Scientist: The target is the acetyltransferase YpeA from Oscillospiraceae, possibly just one domain of it, and the binder is a 70-residue minibinder.

Target sequence: MSVTIAPAVAEQLGEIAAIECAALPAEAWGKQQLANALCDQQQLFLVACAGDGTVVGHILCRVVCGDGELLSLAVSPAARCRGVGRALLQAAQKEALRRGCTAMGLEVRAQNRAAIALYRDQGFIPVGRRRGFYRAPIDDALVMLWQPPRPTQDRSERTAVGGEIEI

Starting binder sequence: SVNLWDPDAVAAEMEKMAAANPKLKEFYDTVKAGDFKRALALFNELYNSGKYTDEQLKVASFFMRSKQKQ

This is the structural model for those sequences.
Amino acid sequence: MSVTIAPAVAEQLGEIAAIECAALPAEAWGKQQLANALCDQQQLFLVACAGDGTVVGHILCRVVCGDGELLSLAVSPAARCRGVGRALLQAAQKEALRRGCTAMGLEVRAQNRAAIALYRDQGFIPVGRRRGFYRAPIDDALVMLWQPPRPTQDRSERTAVGGEIEI
Amino acid sequence: SVNLWDPDAVAAEMEKMAAANPKLKEFYDTVKAGDFKRALALFNELYNSGKYTDEQLKVASFFMRSKQKQ
Repeated sequence: MSVTIAPAVAEQLGEIAAIECAALPAEAWGKQQLANALCDQQQLFLVACAGDGTVVGHILCRVVCGDGELLSLAVSPAARCRGVGRALLQAAQKEALRRGCTAMGLEVRAQNRAAIALYRDQGFIPVGRRRGFYRAPIDDALVMLWQPPRPTQDRSERTAVGGEIEI
Repeated sequence: SVNLWDPDAVAAEMEKMAAANPKLKEFYDTVKAGDFKRALALFNELYNSGKYTDEQLKVASFFMRSKQKQ
């Protein structure tokens, strides 16, 4: 699916909130929370739009002093499995690098195999687990970390050694 | 440095910082009260002031985020 990825704007918050509700009902960000995020100076908030301008997905991150958090990645059910989630994540990773990001982390439901596969494919690795973190249904959080190599240094001693969780 | 991906470690460090600084205390209390709109505004003030280290700002940001997820 061909999409255009751009910064989110206030006029799109209704569409984004609807996608959150449809895609992630137990963890959905409400419209006011999304509006607060849009005003966040540290935010990285991108939307994917179809050719007709319809919002079909979004990604919300925060990047503070070179450390990032992926807060939400949601794709409209009708647009799923067409590469939209990958495109959003790749765009956010590129922008985070431009901002000097050296690490980005996230939590994801341990049973969300599709999301975990996407994150692993994009260079995130498991580094922790939080038992019973999610509700409705109860699920663990898998903590994943992305650490891109720094552009001006190649240090052979910098090995990411963490607890690897088999999926 | 604090493990930012350990929410208990982040919360403990945030509490320590709040005990030592009235403005960080105001932020800490606002986050604990669940007023995330105001907490974000306060975070922006902390960030823009230039008075806090990168570590303090990272801990504050991750603390606010961890509480939003609860």

Where does the binder sit?

Colleague: It lies across several target strands and their neighbouring loops, mainly using its third and fourth helices and a stretch near its N-terminus. All the structures and outcomes here are computed, not measured. Each trial is compared with the template, the best design so far.

Scientist: What happens with p.Pro7Leu, p.Ser61Ala and p.Lys69Ile together?

Colleague: The variant ranks far lower and cannot be placed reliably. In the template, binder Pro7 rests against target Arg130, binder Ser61 hydrogen-bonds to target Arg62, and binder Lys69 forms a salt bridge with target Glu107. The new side chains cannot make those polar bonds, but no single mutation can be blamed.

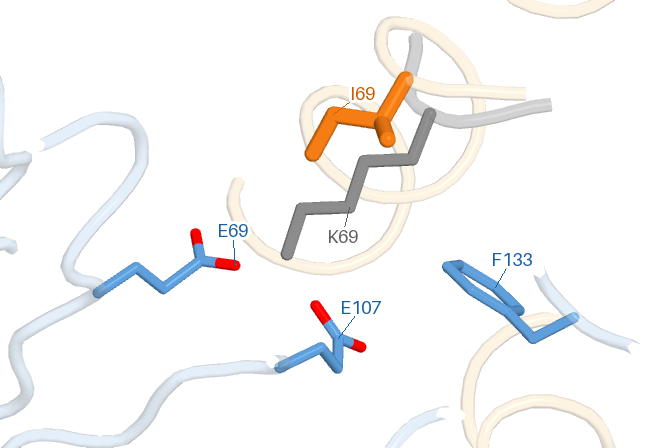
Mutation p.Lys69Ile overlaid on the template pose near target Glu69, Glu107 and Phe133, with the old side chain gray, the new one orange and target residues blue. In every panel, a dashed line is a polar contact in that particular model; the discussion ignores those that don't recur across predictions.

Scientist: And p.Lys69Ala alone, near the end of helix 4?

Colleague: It is a far poorer predicted binder, with an uncertain pose. Alanine has neither the reach nor the charge to pair with target Glu107, which suggests that this salt bridge helps anchor the helix.

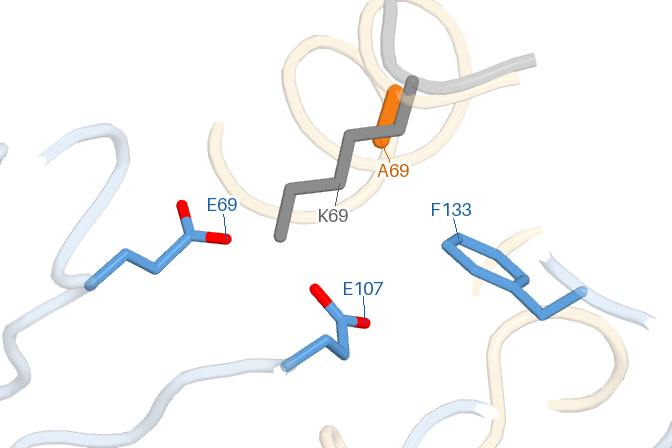
Mutation p.Lys69Ala overlaid on the template pose near target Glu69, Glu107 and Phe133.

Scientist: How about p.Leu40Ala, p.Lys58Pro and p.Arg65Val?

Colleague: This combination ranks far lower, without a dependable pose. In the template, binder Leu40 touches target Asp40, while binder Lys58 and Arg65 pair with target Asp67 and Glu69, respectively. Both positive charges disappear, and proline may disrupt helix 4, but these effects cannot be separated.

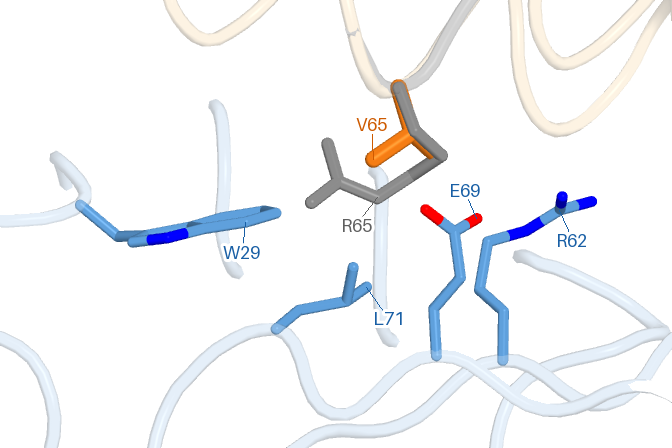
Mutation p.Arg65Val overlaid on the template pose near target Arg62, Glu69 and Leu71.

Scientist: What do p.Lys37Asp, p.Ser61Asn and p.Ser66Tyr do?

Colleague: They give a better predicted binder, which becomes the template. Binder Tyr66 lies against target Arg130, where serine made no lasting contact. Binder Asn61 keeps serine's hydrogen bond to target Arg62, and binder position 37 still only grazes target Asn36. Binder Lys69 also gains a salt bridge to target Glu69. The credit belongs to the set.

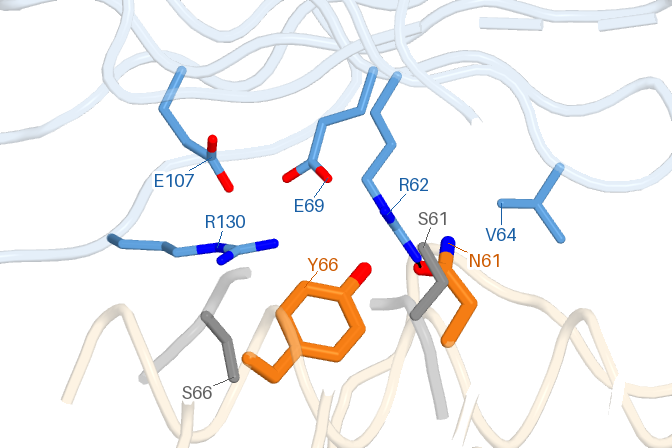
Mutations p.Ser61Asn and p.Ser66Tyr with target Arg62, Val64, Glu69, Glu107 and Arg130.

Scientist: What about p.Asn61Glu, in the middle of helix 4?

Colleague: It ranks far lower, and its placement is unreliable. Binder Asn61 bonds to target Arg62 and touches target Val64. Glutamate might seem a natural partner for arginine, so these contacts do not explain the result. Perhaps it is too long, or is repelled by nearby target Asp67.

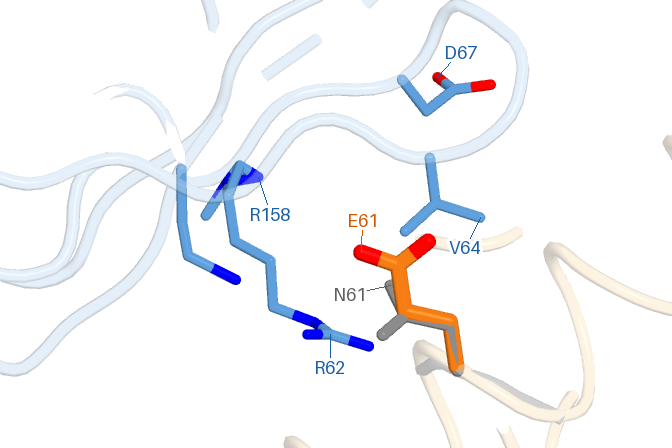
Mutation p.Asn61Glu overlaid on the template pose near target Arg62, Val64 and Asp67.

Scientist: How does p.Leu40Gln fare, in helix 3?

Colleague: It is a far better predicted binder and is carried forward. Leucine only brushes target Asp40 and Arg62 in the template. Glutamine settles against that aspartate and hydrogen-bonds to target Gln42 and Arg62, while binder Asn44 also gains a bond to target Gln42. An amide, able to both donate and accept hydrogen bonds, seems well suited to this polar patch.

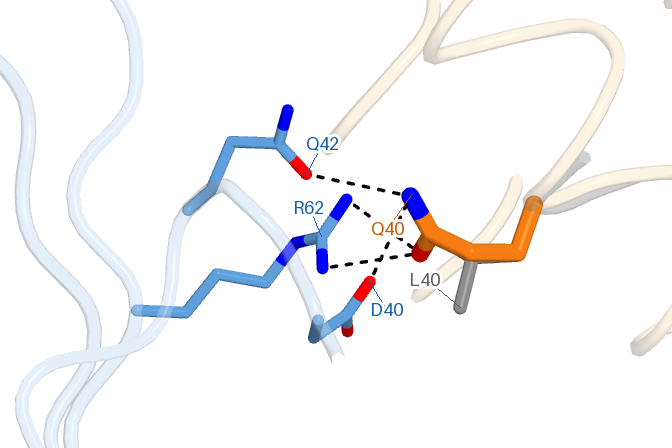
Mutation p.Leu40Gln with target Asp40, Gln42 and Arg62.

Scientist: And p.Lys58Arg, in helix 4?

Colleague: The ranking is about the same, so the template stays. Arginine keeps lysine's salt bridge to target Asp67 and adds a hydrogen bond to the backbone of target Cys65, while binder Trp5 loses contact with target Leu145. Either positive side chain appears to serve.

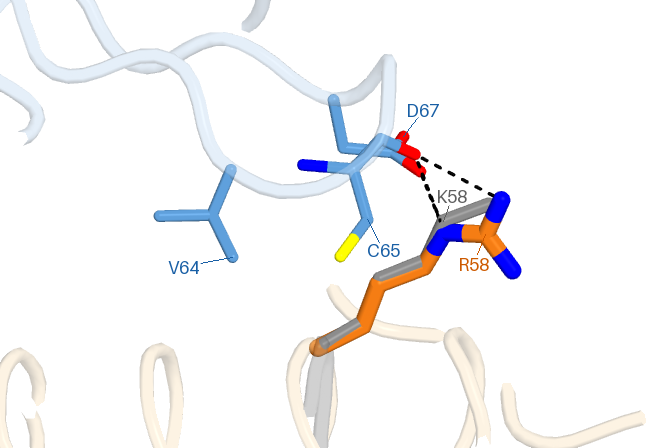
Mutation p.Lys58Arg with target Val64, Cys65 and Asp67.

Scientist: What comes of p.Lys69Glu?

Colleague: A far poorer predicted binder, with no trustworthy pose. The template's Lys69 pairs with target Glu69 and Glu107 and lies against target Phe133. Reversing its charge probably turns attraction into repulsion. Together with the alanine result, this points to a need for positive charge here.

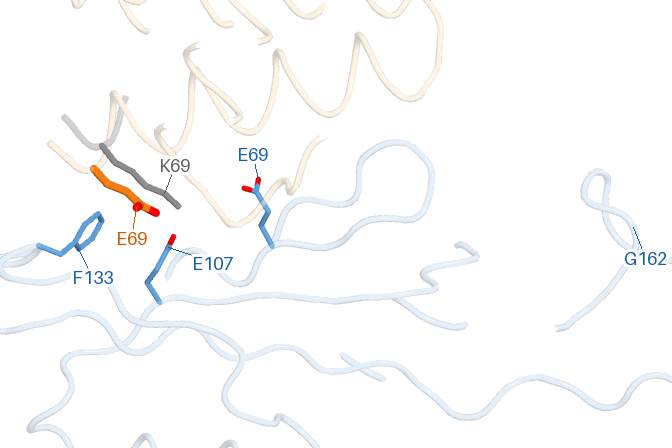
Mutation p.Lys69Glu with target Glu69, Glu107 and Phe133.

Scientist: What does p.Phe43Met do in helix 3?

Colleague: It ranks far lower, and the pose becomes uncertain. Binder Phe43 nestles against target Gln42 and Val64. Methionine is also hydrophobic, but it is flexible and lacks the flat ring, so shape probably matters as well.

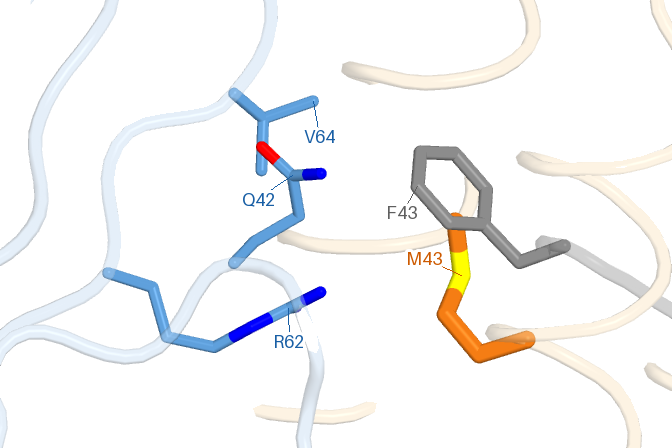
Mutation p.Phe43Met with target Gln42, Arg62 and Val64.

Scientist: How about p.Lys58Trp?

Colleague: The design ranks far lower and cannot be positioned with confidence. Binder Lys58 lies along target Cys65 and pairs with target Asp67. Tryptophan removes the charge that lysine and arginine share, and its bulk may fit poorly against this turn of the target.

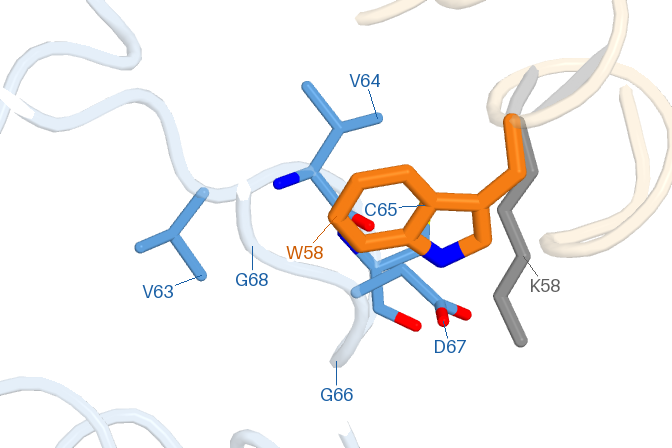
Mutation p.Lys58Trp overlaid on the template pose near target Val64, Cys65 and Asp67.

Scientist: What about p.Gln40Tyr, p.Leu57Tyr and p.Phe62Tyr together?

Colleague: They rank about level with the template, which is kept. Binder Tyr40 touches target Arg62 but loses glutamine's hydrogen bonds. Binder Tyr57 meets target Cys65, as leucine did. Binder Tyr62 hydrogen-bonds to target Asp67 and the backbone of target Gly68, both of which phenylalanine only skims. Gains and losses may be cancelling.

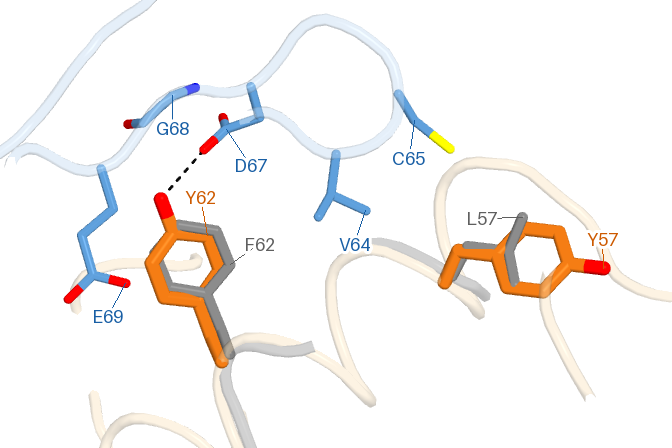
Mutations p.Phe62Tyr and p.Leu57Tyr with target Val64, Cys65, Asp67, Gly68 and Glu69.

Scientist: And p.Ala20Glu, in helix 1?

Colleague: Predicted binding is essentially unchanged, and the mutation is not kept. Neither side chain makes lasting contact with the target, which probably explains why the added charge matters little.

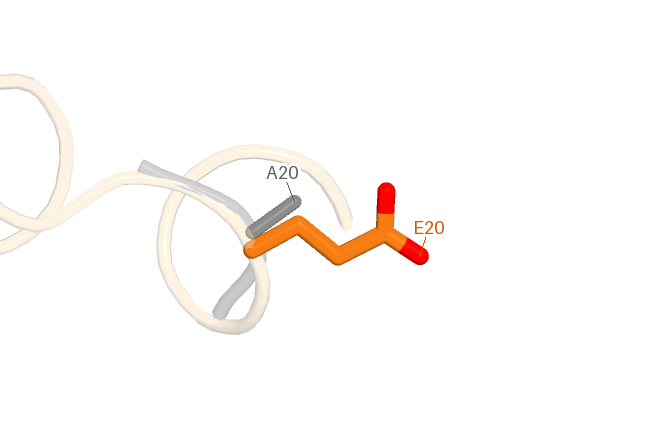
Mutation p.Ala20Glu, with no target residue close enough to be drawn.

Scientist: How does p.Phe62Arg fare, in helix 4?

Colleague: It ranks higher and becomes the template. Where phenylalanine made only glancing contact, binder Arg62 forms salt bridges with target Asp67 and Glu69 and a hydrogen bond to the backbone of target Gly68. A long, positive side chain appears to suit this acidic stretch, even though binder Lys58 loses its own salt bridge to target Asp67.

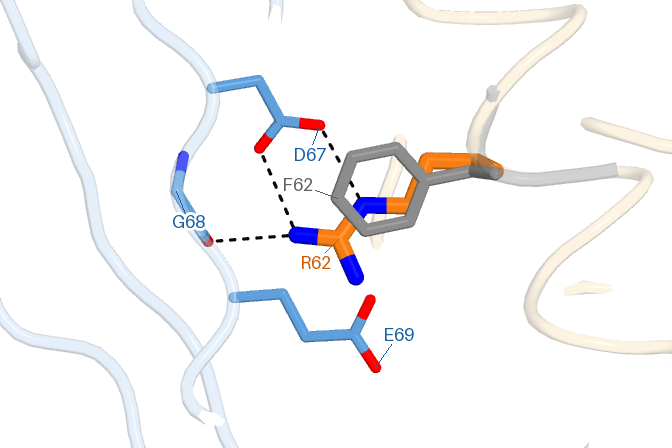
Mutation p.Phe62Arg with target Asp67, Gly68 and Glu69.

Scientist: What about p.Tyr66Asp, a turn further along?

Colleague: It ranks much the same, so tyrosine stays. The ring rests on target Arg130, whereas aspartate hardly reaches it. That ring contact therefore looks dispensable in this template, although it arrived with an earlier improvement.

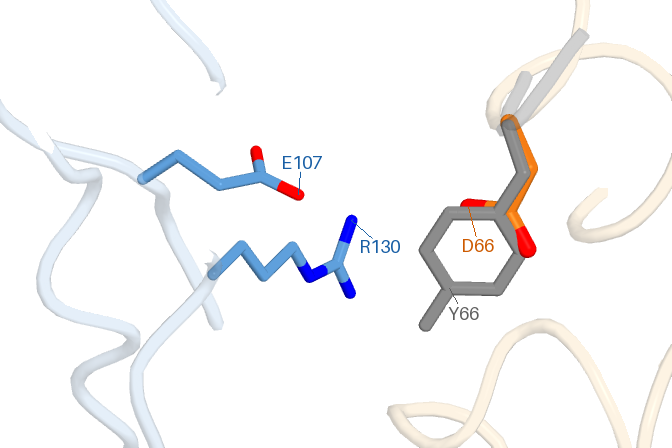
Mutation p.Tyr66Asp with target Glu107 and Arg130.

Scientist: What happens with p.Gln40Leu, p.Lys58Arg and p.Arg62Phe?

Colleague: The result is a far poorer predicted binder. Binder Leu40 loses the hydrogen bonds to target Gln42 and Arg62, and binder Phe62 makes no steady contact with the target. Binder Arg58 does pair with target Asp67. Since that mutation was neutral alone earlier, undoing the two beneficial ones is the likely cause.

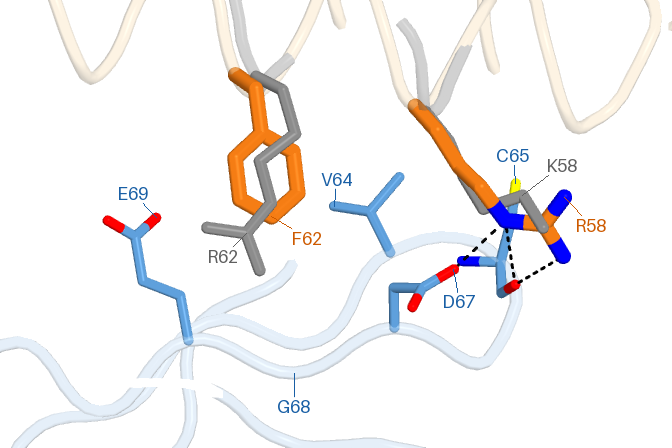
Mutations p.Lys58Arg and p.Arg62Phe with target Cys65, Asp67, Gly68 and Glu69.

Scientist: And p.Phe43Lys?

Colleague: It ranks far lower. Lysine gains a salt bridge to target Asp40, but gives up the ring's contacts with target Gln42 and Val64 and brings positive charge close to target Arg62. Binder Gln40 and Asn44 lose their hydrogen bonds too. As with methionine, the missing ring may be central, perhaps because it steadies its neighbours.

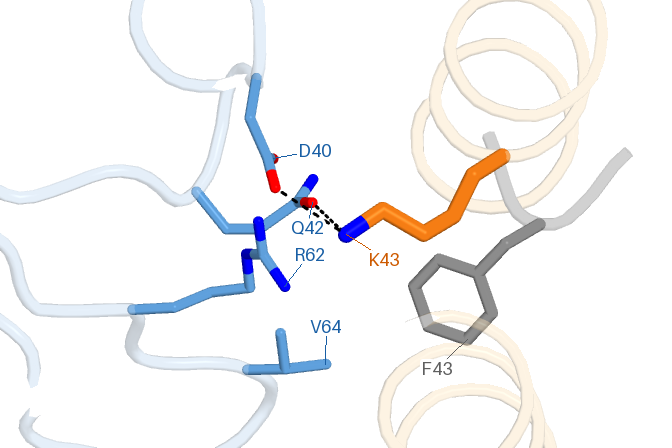
Mutation p.Phe43Lys with target Asp40, Gln42, Arg62 and Val64.

Scientist: What does p.Lys58Leu do?

Colleague: It makes a far poorer predicted binder. Leucine still touches target Cys65 and Asp67 and adds Val64, while binder Leu4 loses contact with target Asp67 and binder Lys69 no longer lies against target Glu107. Lys58 has no salt bridge in this template, so its contacts alone do not explain the drop. Its charge may still help near target Asp67, which would fit the arginine and tryptophan results.

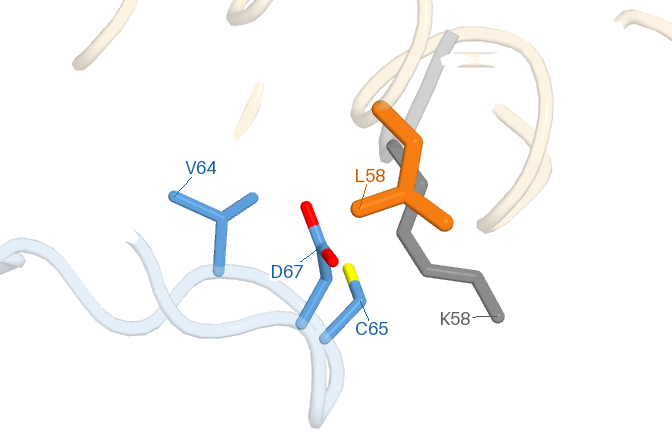
Mutation p.Lys58Leu with target Val64, Cys65 and Asp67.

Scientist: Which design is best overall?

Colleague: The one carrying p.Lys37Asp, p.Leu40Gln, p.Ser61Asn, p.Phe62Arg and p.Ser66Tyr. It ranks far higher than the start, and its interface is predicted with confidence.

Final binder sequence: SVNLWDPDAVAAEMEKMAAANPKLKEFYDTVKAGDFDRAQALFNELYNSGKYTDEQLKVANRFMRYKQKQ

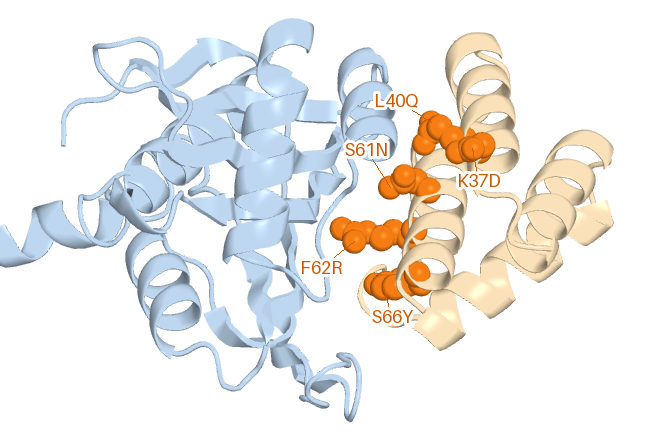
The final complex, with the target pale blue, the binder pale orange and the side chains that differ from the start as orange spheres.

Scientist: So what does this target want from a binder?

Colleague: The predictions favor positive side chains along helix 4, facing target Asp67, Glu69 and Glu107: lysine or arginine at binder position 58, arginine at 62 and lysine at 69. Binder Arg65 fits that pattern but is never changed alone. On helix 3, they favor glutamine at 40, bonding to target Gln42 and Arg62, and phenylalanine at 43, against target Gln42 and Val64. Binder position 61 accepts a small, neutral, polar residue, serine or asparagine.

Binder positions 20 and 66 tolerate the acidic replacements tried. Binder Trp5, whose backbone bonds to target Arg130, remains untested. The predictions argue against glutamate at binder positions 61 and 69, removing the charge at 58 or 69, and trading the ring at 43 for a flexible chain.